Scientist: The target is a bacterial thioredoxin-dependent peroxiredoxin, an enzyme that reduces peroxides. Its sequence is MLKAGQAAPMFVLPDADMELIDIARFQGRNNVILFFYPRDDAPCCTLQATDFSDHEDQFARHDCTIIGISRDDCIRHAEFRDKHGISVALLSDSEGAACKRYGVWQAKEVNGVKKYGIVRSTFVIDKQGVLRLALYGVTAKGHALEMLRRVKELNS

The starting design, a 63-residue minibinder, is MSLLEELLEKLREKGFKPNSLKYIIFIQEFVEEHFKTREERKEFRREYIEYYREHRRRHRRRH

The predicted pose of the binder on its target:
Amino acid sequence: MLKAGQAAPMFVLPDADMELIDIARFQGRNNVILFFYPRDDAPCCTLQATDFSDHEDQFARHDCTIIGISRDDCIRHAEFRDKHGISVALLSDSEGAACKRYGVWQAKEVNGVKKYGIVRSTFVIDKQGVLRLALYGVTAKGHALEMLRRVKELNS
Amino acid sequence: MSLLEELLEKLREKGFKPNSLKYIIFIQEFVEEHFKTREERKEFRREYIEYYREHRRRHRRRH
């Protein structure tokens, strides 16, 4: 699991428009709020993504860009975005490399069978590419406002 | 034939796994070859995405 103070793992992933996004591009420009969620169109994931989208302007006032990541492909991300009016960037980690590097791809047991999935997690990466927050196992409801509060505290 | 049909034929010939890095890079190179502005390239990528959404079939399992 990652900790605040370490360098954030950098990666290149495609967005819902099949455009390659290198998150290192934000160094010197933006803080990055990076949220990993289990899958497109699930109720809690929809709530989280729409809440972040609804507050995007407030985050932008603190130089924060918001990026959601799941293992769904770009086409499913485009469907998810259009269906719910999501404005934050959605990146496709279909091969799971970013999920593994961030420690969000974890095993749990169901009826004695090990199953892997994304643990809902949120990270704040500052303009120098350093992790300022690493939050594993977050609750979707109210999360966007909680992150806005934390970002304001970090910038104080 | 249209540029979209040309792209689809080339992707089929290459056999890249959909949504893989090679697949996405190939599409990026294709649009850079055929369009000069960022807006034209984005519009074409959205045309491809809309085509795929309309013609998407059940996921094919591979082992």

Where does it sit?

Colleague: Against the target's strands and loop from V12 to L20, and its neighbouring D73 and helix from C74 to D82. The patch mixes nonpolar and largely acidic side chains. All structures and effects on binding here come from computational prediction, not measurement.

Scientist: Take the starting design as the running best, with every substitution made on the binder. Does predicted binding rise after R56T?

Colleague: No, it stays flat. This helix 3 arginine forms a salt bridge with the target's D73, while threonine makes no lasting contact. The bridge appears dispensable.

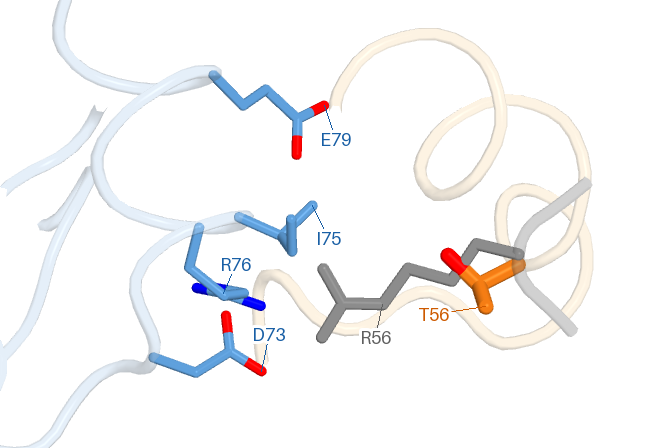
R56T near target D73, I75, R76 and E79, with the old side chain gray, the new one orange and target residues blue. Only one of the repeated predictions is pictured each time, with dashes for its possible hydrogen bonds; the description keeps to bonds found in a majority of the models.

Scientist: Does K42Y/R53K leave predicted affinity intact?

Colleague: Yes, it is about the same. In helix 3, tyrosine rests against the target's D17, which K42 only grazes. Lysine at 53 loses contact with target I75 but keeps the positive charge and the salt bridge to D82.

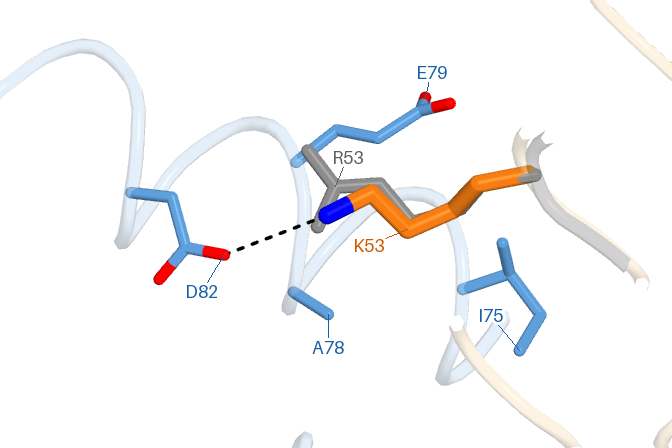
R53K with target I75, A78, E79 and D82.

Scientist: I need a binder predicted to be at least as good as the running best. Does H59K clear that bar?

Colleague: Yes, it roughly matches it. Neither side chain, late in helix 3, holds a contact with the target, so we keep the starting design.

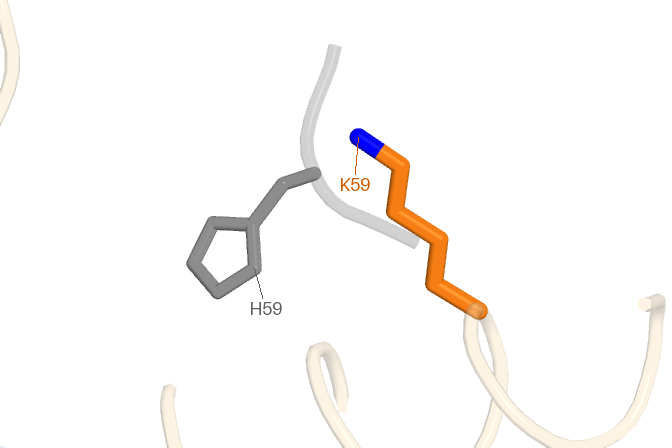
H59K, with the old binder laid onto the new pose and no target residue near enough to draw.

Scientist: Would I24P help or hurt the modelled interaction?

Colleague: Neither, really. Proline can disrupt a helix, but this early in helix 2 it may be tolerated, and it covers the same nonpolar target residues as isoleucine: P14, M18 and L20.

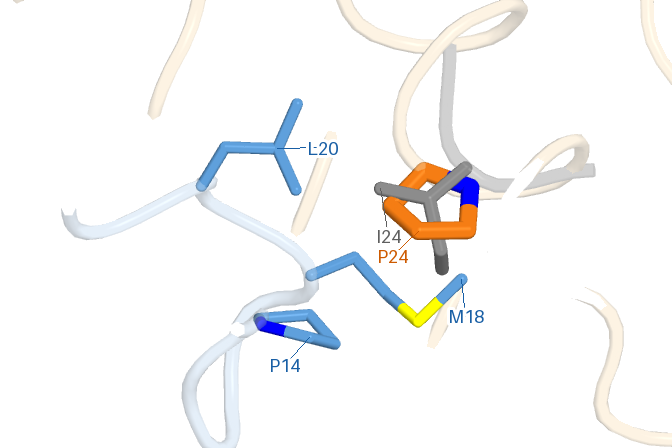
I24P with target P14, M18 and L20.

Scientist: In which direction does K42A push predicted binding?

Colleague: Nowhere; it stays put. Alanine gives up lysine's marginal contact with target D17, and the binder's R45 picks up a salt bridge to E19. Position 42 seems to contribute little.

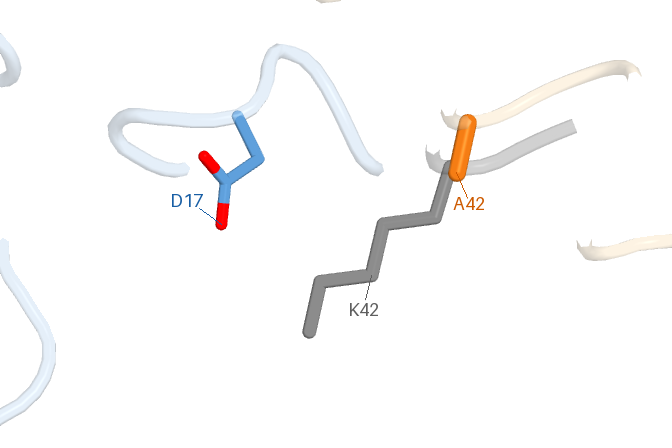
K42A with target D17.

Scientist: Determine whether computed binding rises after N19T/R45Y.

Colleague: No, it falls. In the running best, the loop residue N19 lies against target D73, and R45 in helix 3 against M18. The candidate cannot be placed on the target with confidence, so its contacts offer no explanation, and either substitution could be responsible.

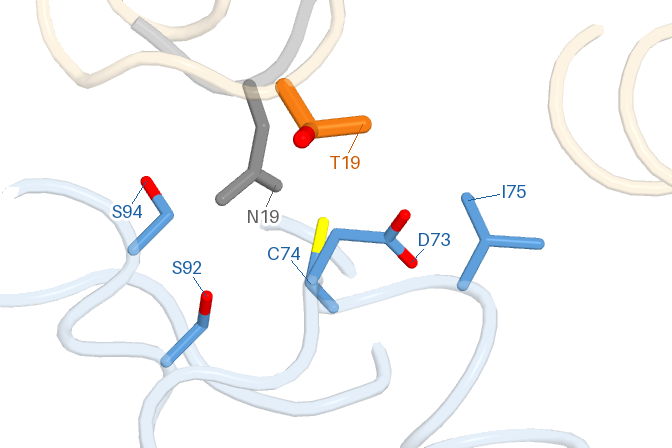
N19T with target D73, C74, I75, S92 and S94.

Scientist: Is predicted affinity preserved with R45E/R53E?

Colleague: No, it drops sharply. R45 normally touches target M18, while R53 lies along I75 and E79 and pairs with D82. The new pose is unreliable, but two charge reversals facing an acidic surface plausibly cause repulsion.

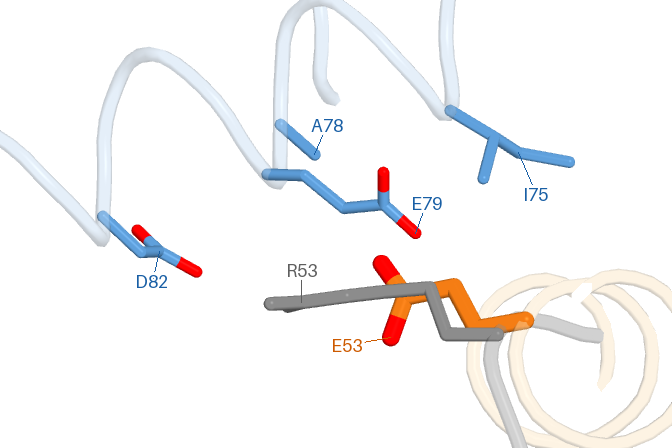
R53E with target I75, A78, E79 and D82.

Scientist: Is N19L expected to be at least as good as the running best?

Colleague: Yes, and it surpasses it by a wide margin. Asparagine touches only the target's D73, whereas leucine also reaches I75, probably burying more nonpolar surface. The binder's R45 gains a salt bridge to E19 too. We carry N19L forward.

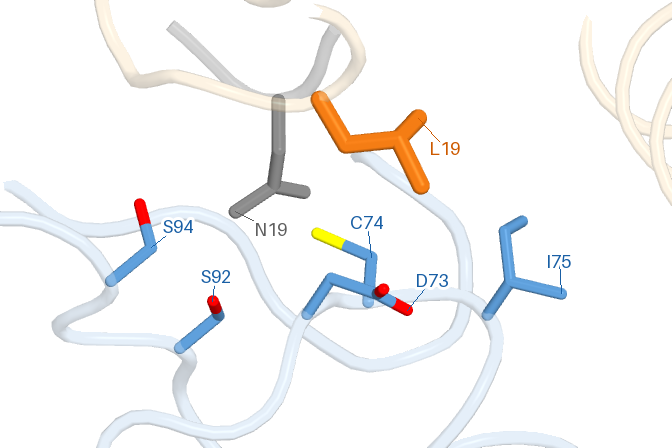
N19L with target D73, C74, I75, S92 and S94.

Scientist: Would L21M help or hurt in the prediction?

Colleague: Neither. Leucine here in helix 2 skims the target's V12, P14, L20 and E95, and methionine settles against L20. The two nonpolar side chains seem interchangeable, and leucine stays.

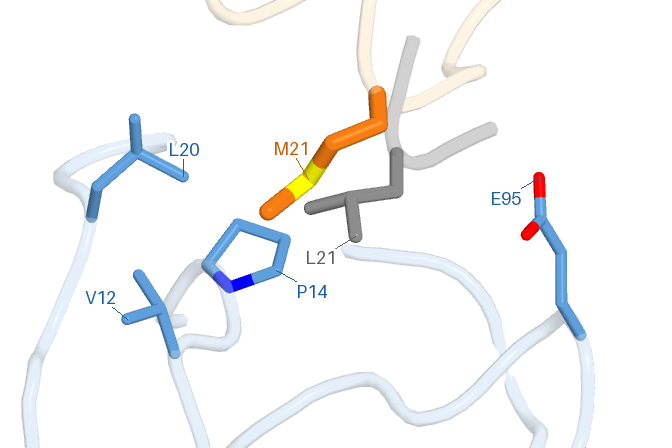
L21M with target V12, P14, L20 and E95.

Scientist: Which way does I24V/I49V move predicted binding?

Colleague: Upward, making this the running best. Each side chain loses a carbon. V24 keeps target P14 and M18 but leaves L20, which the binder's I25 now touches. V49, in helix 3, keeps I75 but leaves D17 and M18. The binder's R53 loses its bridge to D82, and R56 switches from D73 to E79. Smaller side chains may let the helices seat better, though the contacts don't establish that, and neither substitution can be credited alone.

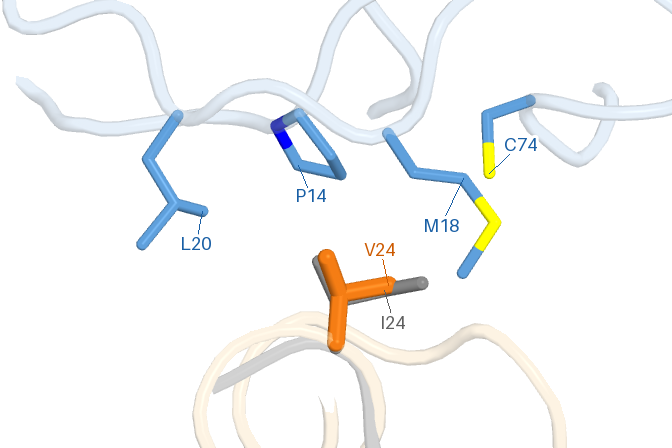
I24V with target P14, M18, L20 and C74.

Scientist: Does modelled binding rise after Y52L/R60G?

Colleague: No, it stays level, so neither is kept. Leucine covers the target's I75 as tyrosine does, suggesting that this helix 3 position needs no aromatic ring. Near the helix's end, neither R60 nor glycine engages the target steadily.

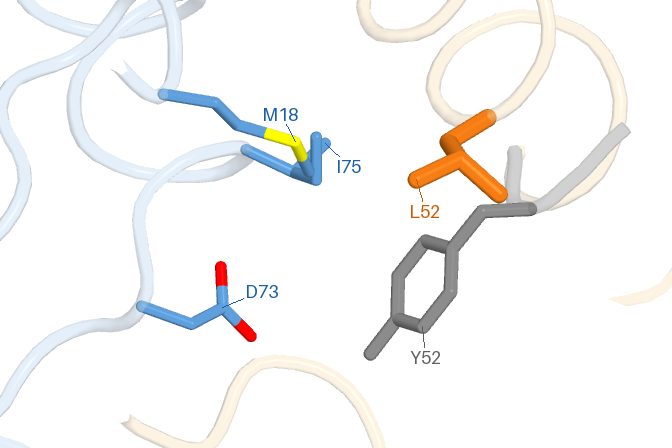
Y52L with target M18, D73 and I75.

Scientist: Does L19F/I27M leave computed affinity intact?

Colleague: No, it drops a long way. Phenylalanine keeps target D73 and I75 and adds M18, while methionine in helix 2 touches M18 just as isoleucine does. The contacts don't explain the loss. Crowding around M18 is possible, but is only a guess.

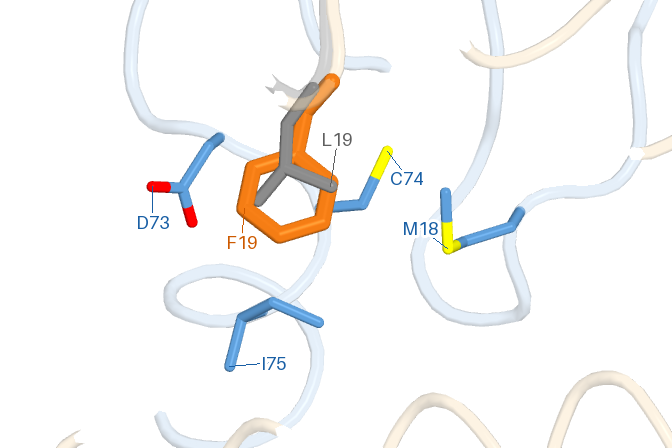
L19F with target M18, D73, C74 and I75.

Scientist: I need to match the running best in predicted binding. Does R56Y manage it?

Colleague: No, it falls far short. Arginine here pairs with target E79, despite lying near the positive R76. Tyrosine finds no stable partner, and the binder also loses I27's contact with M18 and R53's bridge to E79. Since threonine is tolerated in the starting design, the bulky ring may matter more than the missing charge.

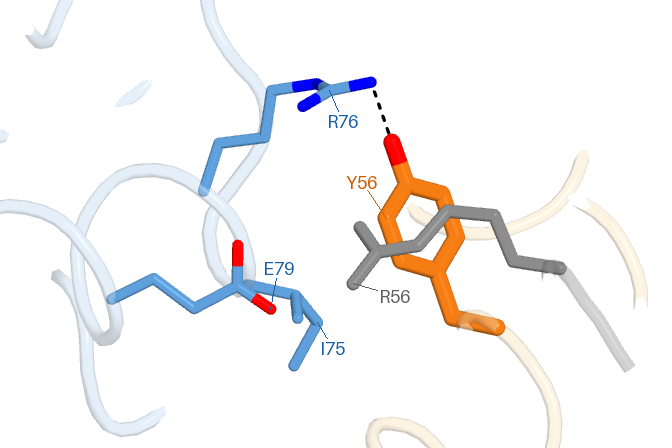
R56Y with target I75, R76 and E79.

Scientist: Is Y48V/R56M expected to help or hurt?

Colleague: Neither, and the running best stands. Valine in helix 3 retains tyrosine's contact with target M18, where the binder's V49 and Y52 now join it. Methionine trades the E79 salt bridge for contact with I75, again suggesting that position 56 can do without a charge.

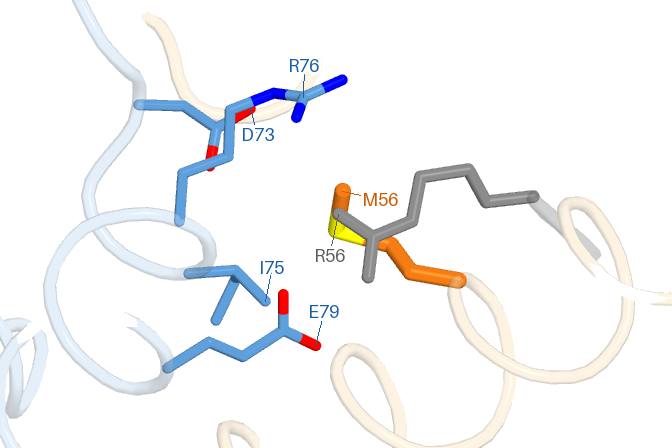
R56M with target D73, I75, R76 and E79.

Scientist: In which direction does Q28N/Y52L push computed binding?

Colleague: Upward, and both go into the running best. In helix 2, the shorter asparagine keeps glutamine's contact with target L20 and adds a hydrogen bond to the backbone of M18. L52 still covers I75. The binder's L21 gains a backbone hydrogen bond to E95, while R53 and R56 lose their bridges to E79. Y52L is neutral alongside R60G, which hints at N28 as the cause without isolating it.

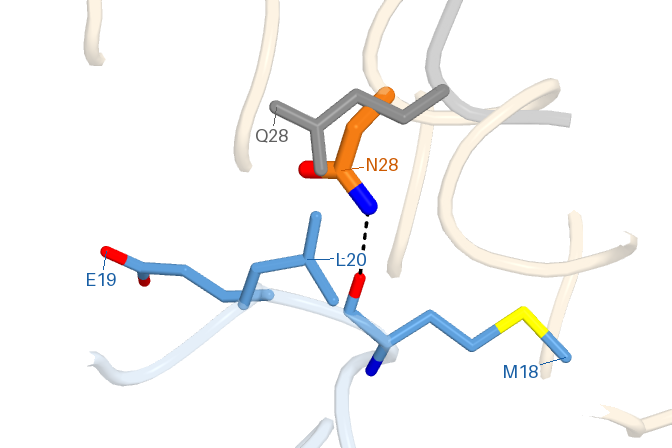
Q28N with target M18, E19 and L20.

Scientist: Determine whether predicted binding rises after L21A/Y23I.

Colleague: No, it falls steeply. The hydrogen bond from position 21 to target E95 disappears, as does Y23's faint contact with M18, and neither replacement holds on to the target. The binder's I25 also leaves L20, and R45 leaves M18. Alanine has the same backbone as leucine, so these helix 2 side chains may be helping to position the helix.

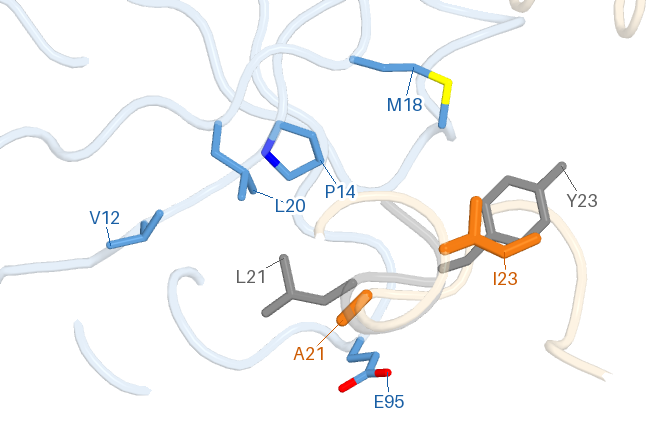
L21A and Y23I with target V12, P14, M18, L20 and E95.

Scientist: Does modelled affinity hold up with L21E/L52Y?

Colleague: No, it drops. Glutamate loses the hydrogen bond to target E95 and puts a negative charge beside it. The restored tyrosine still touches I75, but the binder's V24 and R45 leave M18, and I25 leaves L20. Repulsion is a likely contributor, though the two substitutions aren't separated.

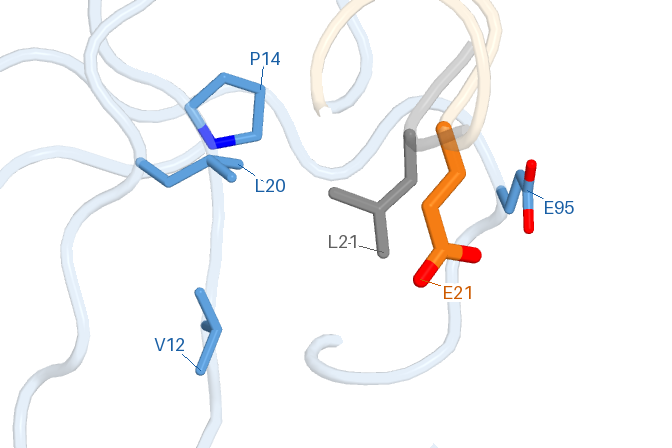
L21E with target V12, P14, L20 and E95.

Scientist: Which design comes out best overall?

Colleague: The one carrying N19L/I24V/Q28N/I49V/Y52L, with a confident modelled interface and far better predicted binding than the start. Its sequence is MSLLEELLEKLREKGFKPLSLKYVIFINEFVEEHFKTREERKEFRREYVEYLREHRRRHRRRH

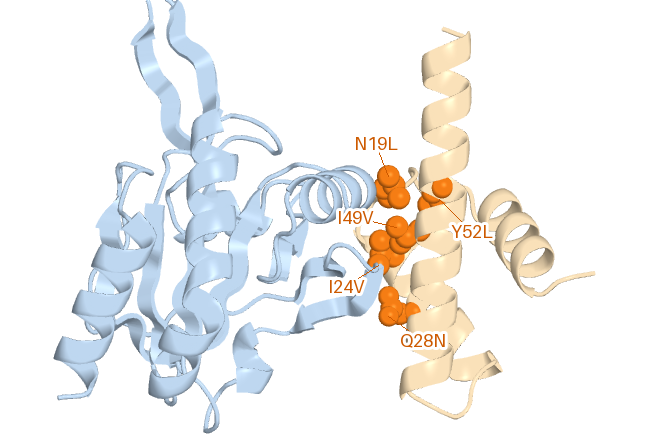
The final complex, with the target pale blue, the binder pale orange and side chains that differ from the start as orange spheres.

Scientist: So what does this target want from a binder?

Colleague: The predictions favor modestly sized nonpolar side chains over its P14, M18, L20 and I75. The clearest gain is binder L19, reaching I75. Binder V24, I25 and I27 cover the P14, M18 and L20 patch, Y48 and V49 meet M18, and V49 and L52 meet I75. They also favor asparagine at binder position 28, bonding to the target backbone, and leucine or a similar side chain at 21.

Around that core they favor positive charge, with binder R45, R46 and R53 facing target E19, D17 and D82, although individual salt bridges come and go. They disfavor tyrosine at binder position 56. With less certainty, because these substitutions come in pairs, they also disfavor glutamate at 21, 45 or 53, and the combinations N19T/R45Y, L19F/I27M and L21A/Y23I.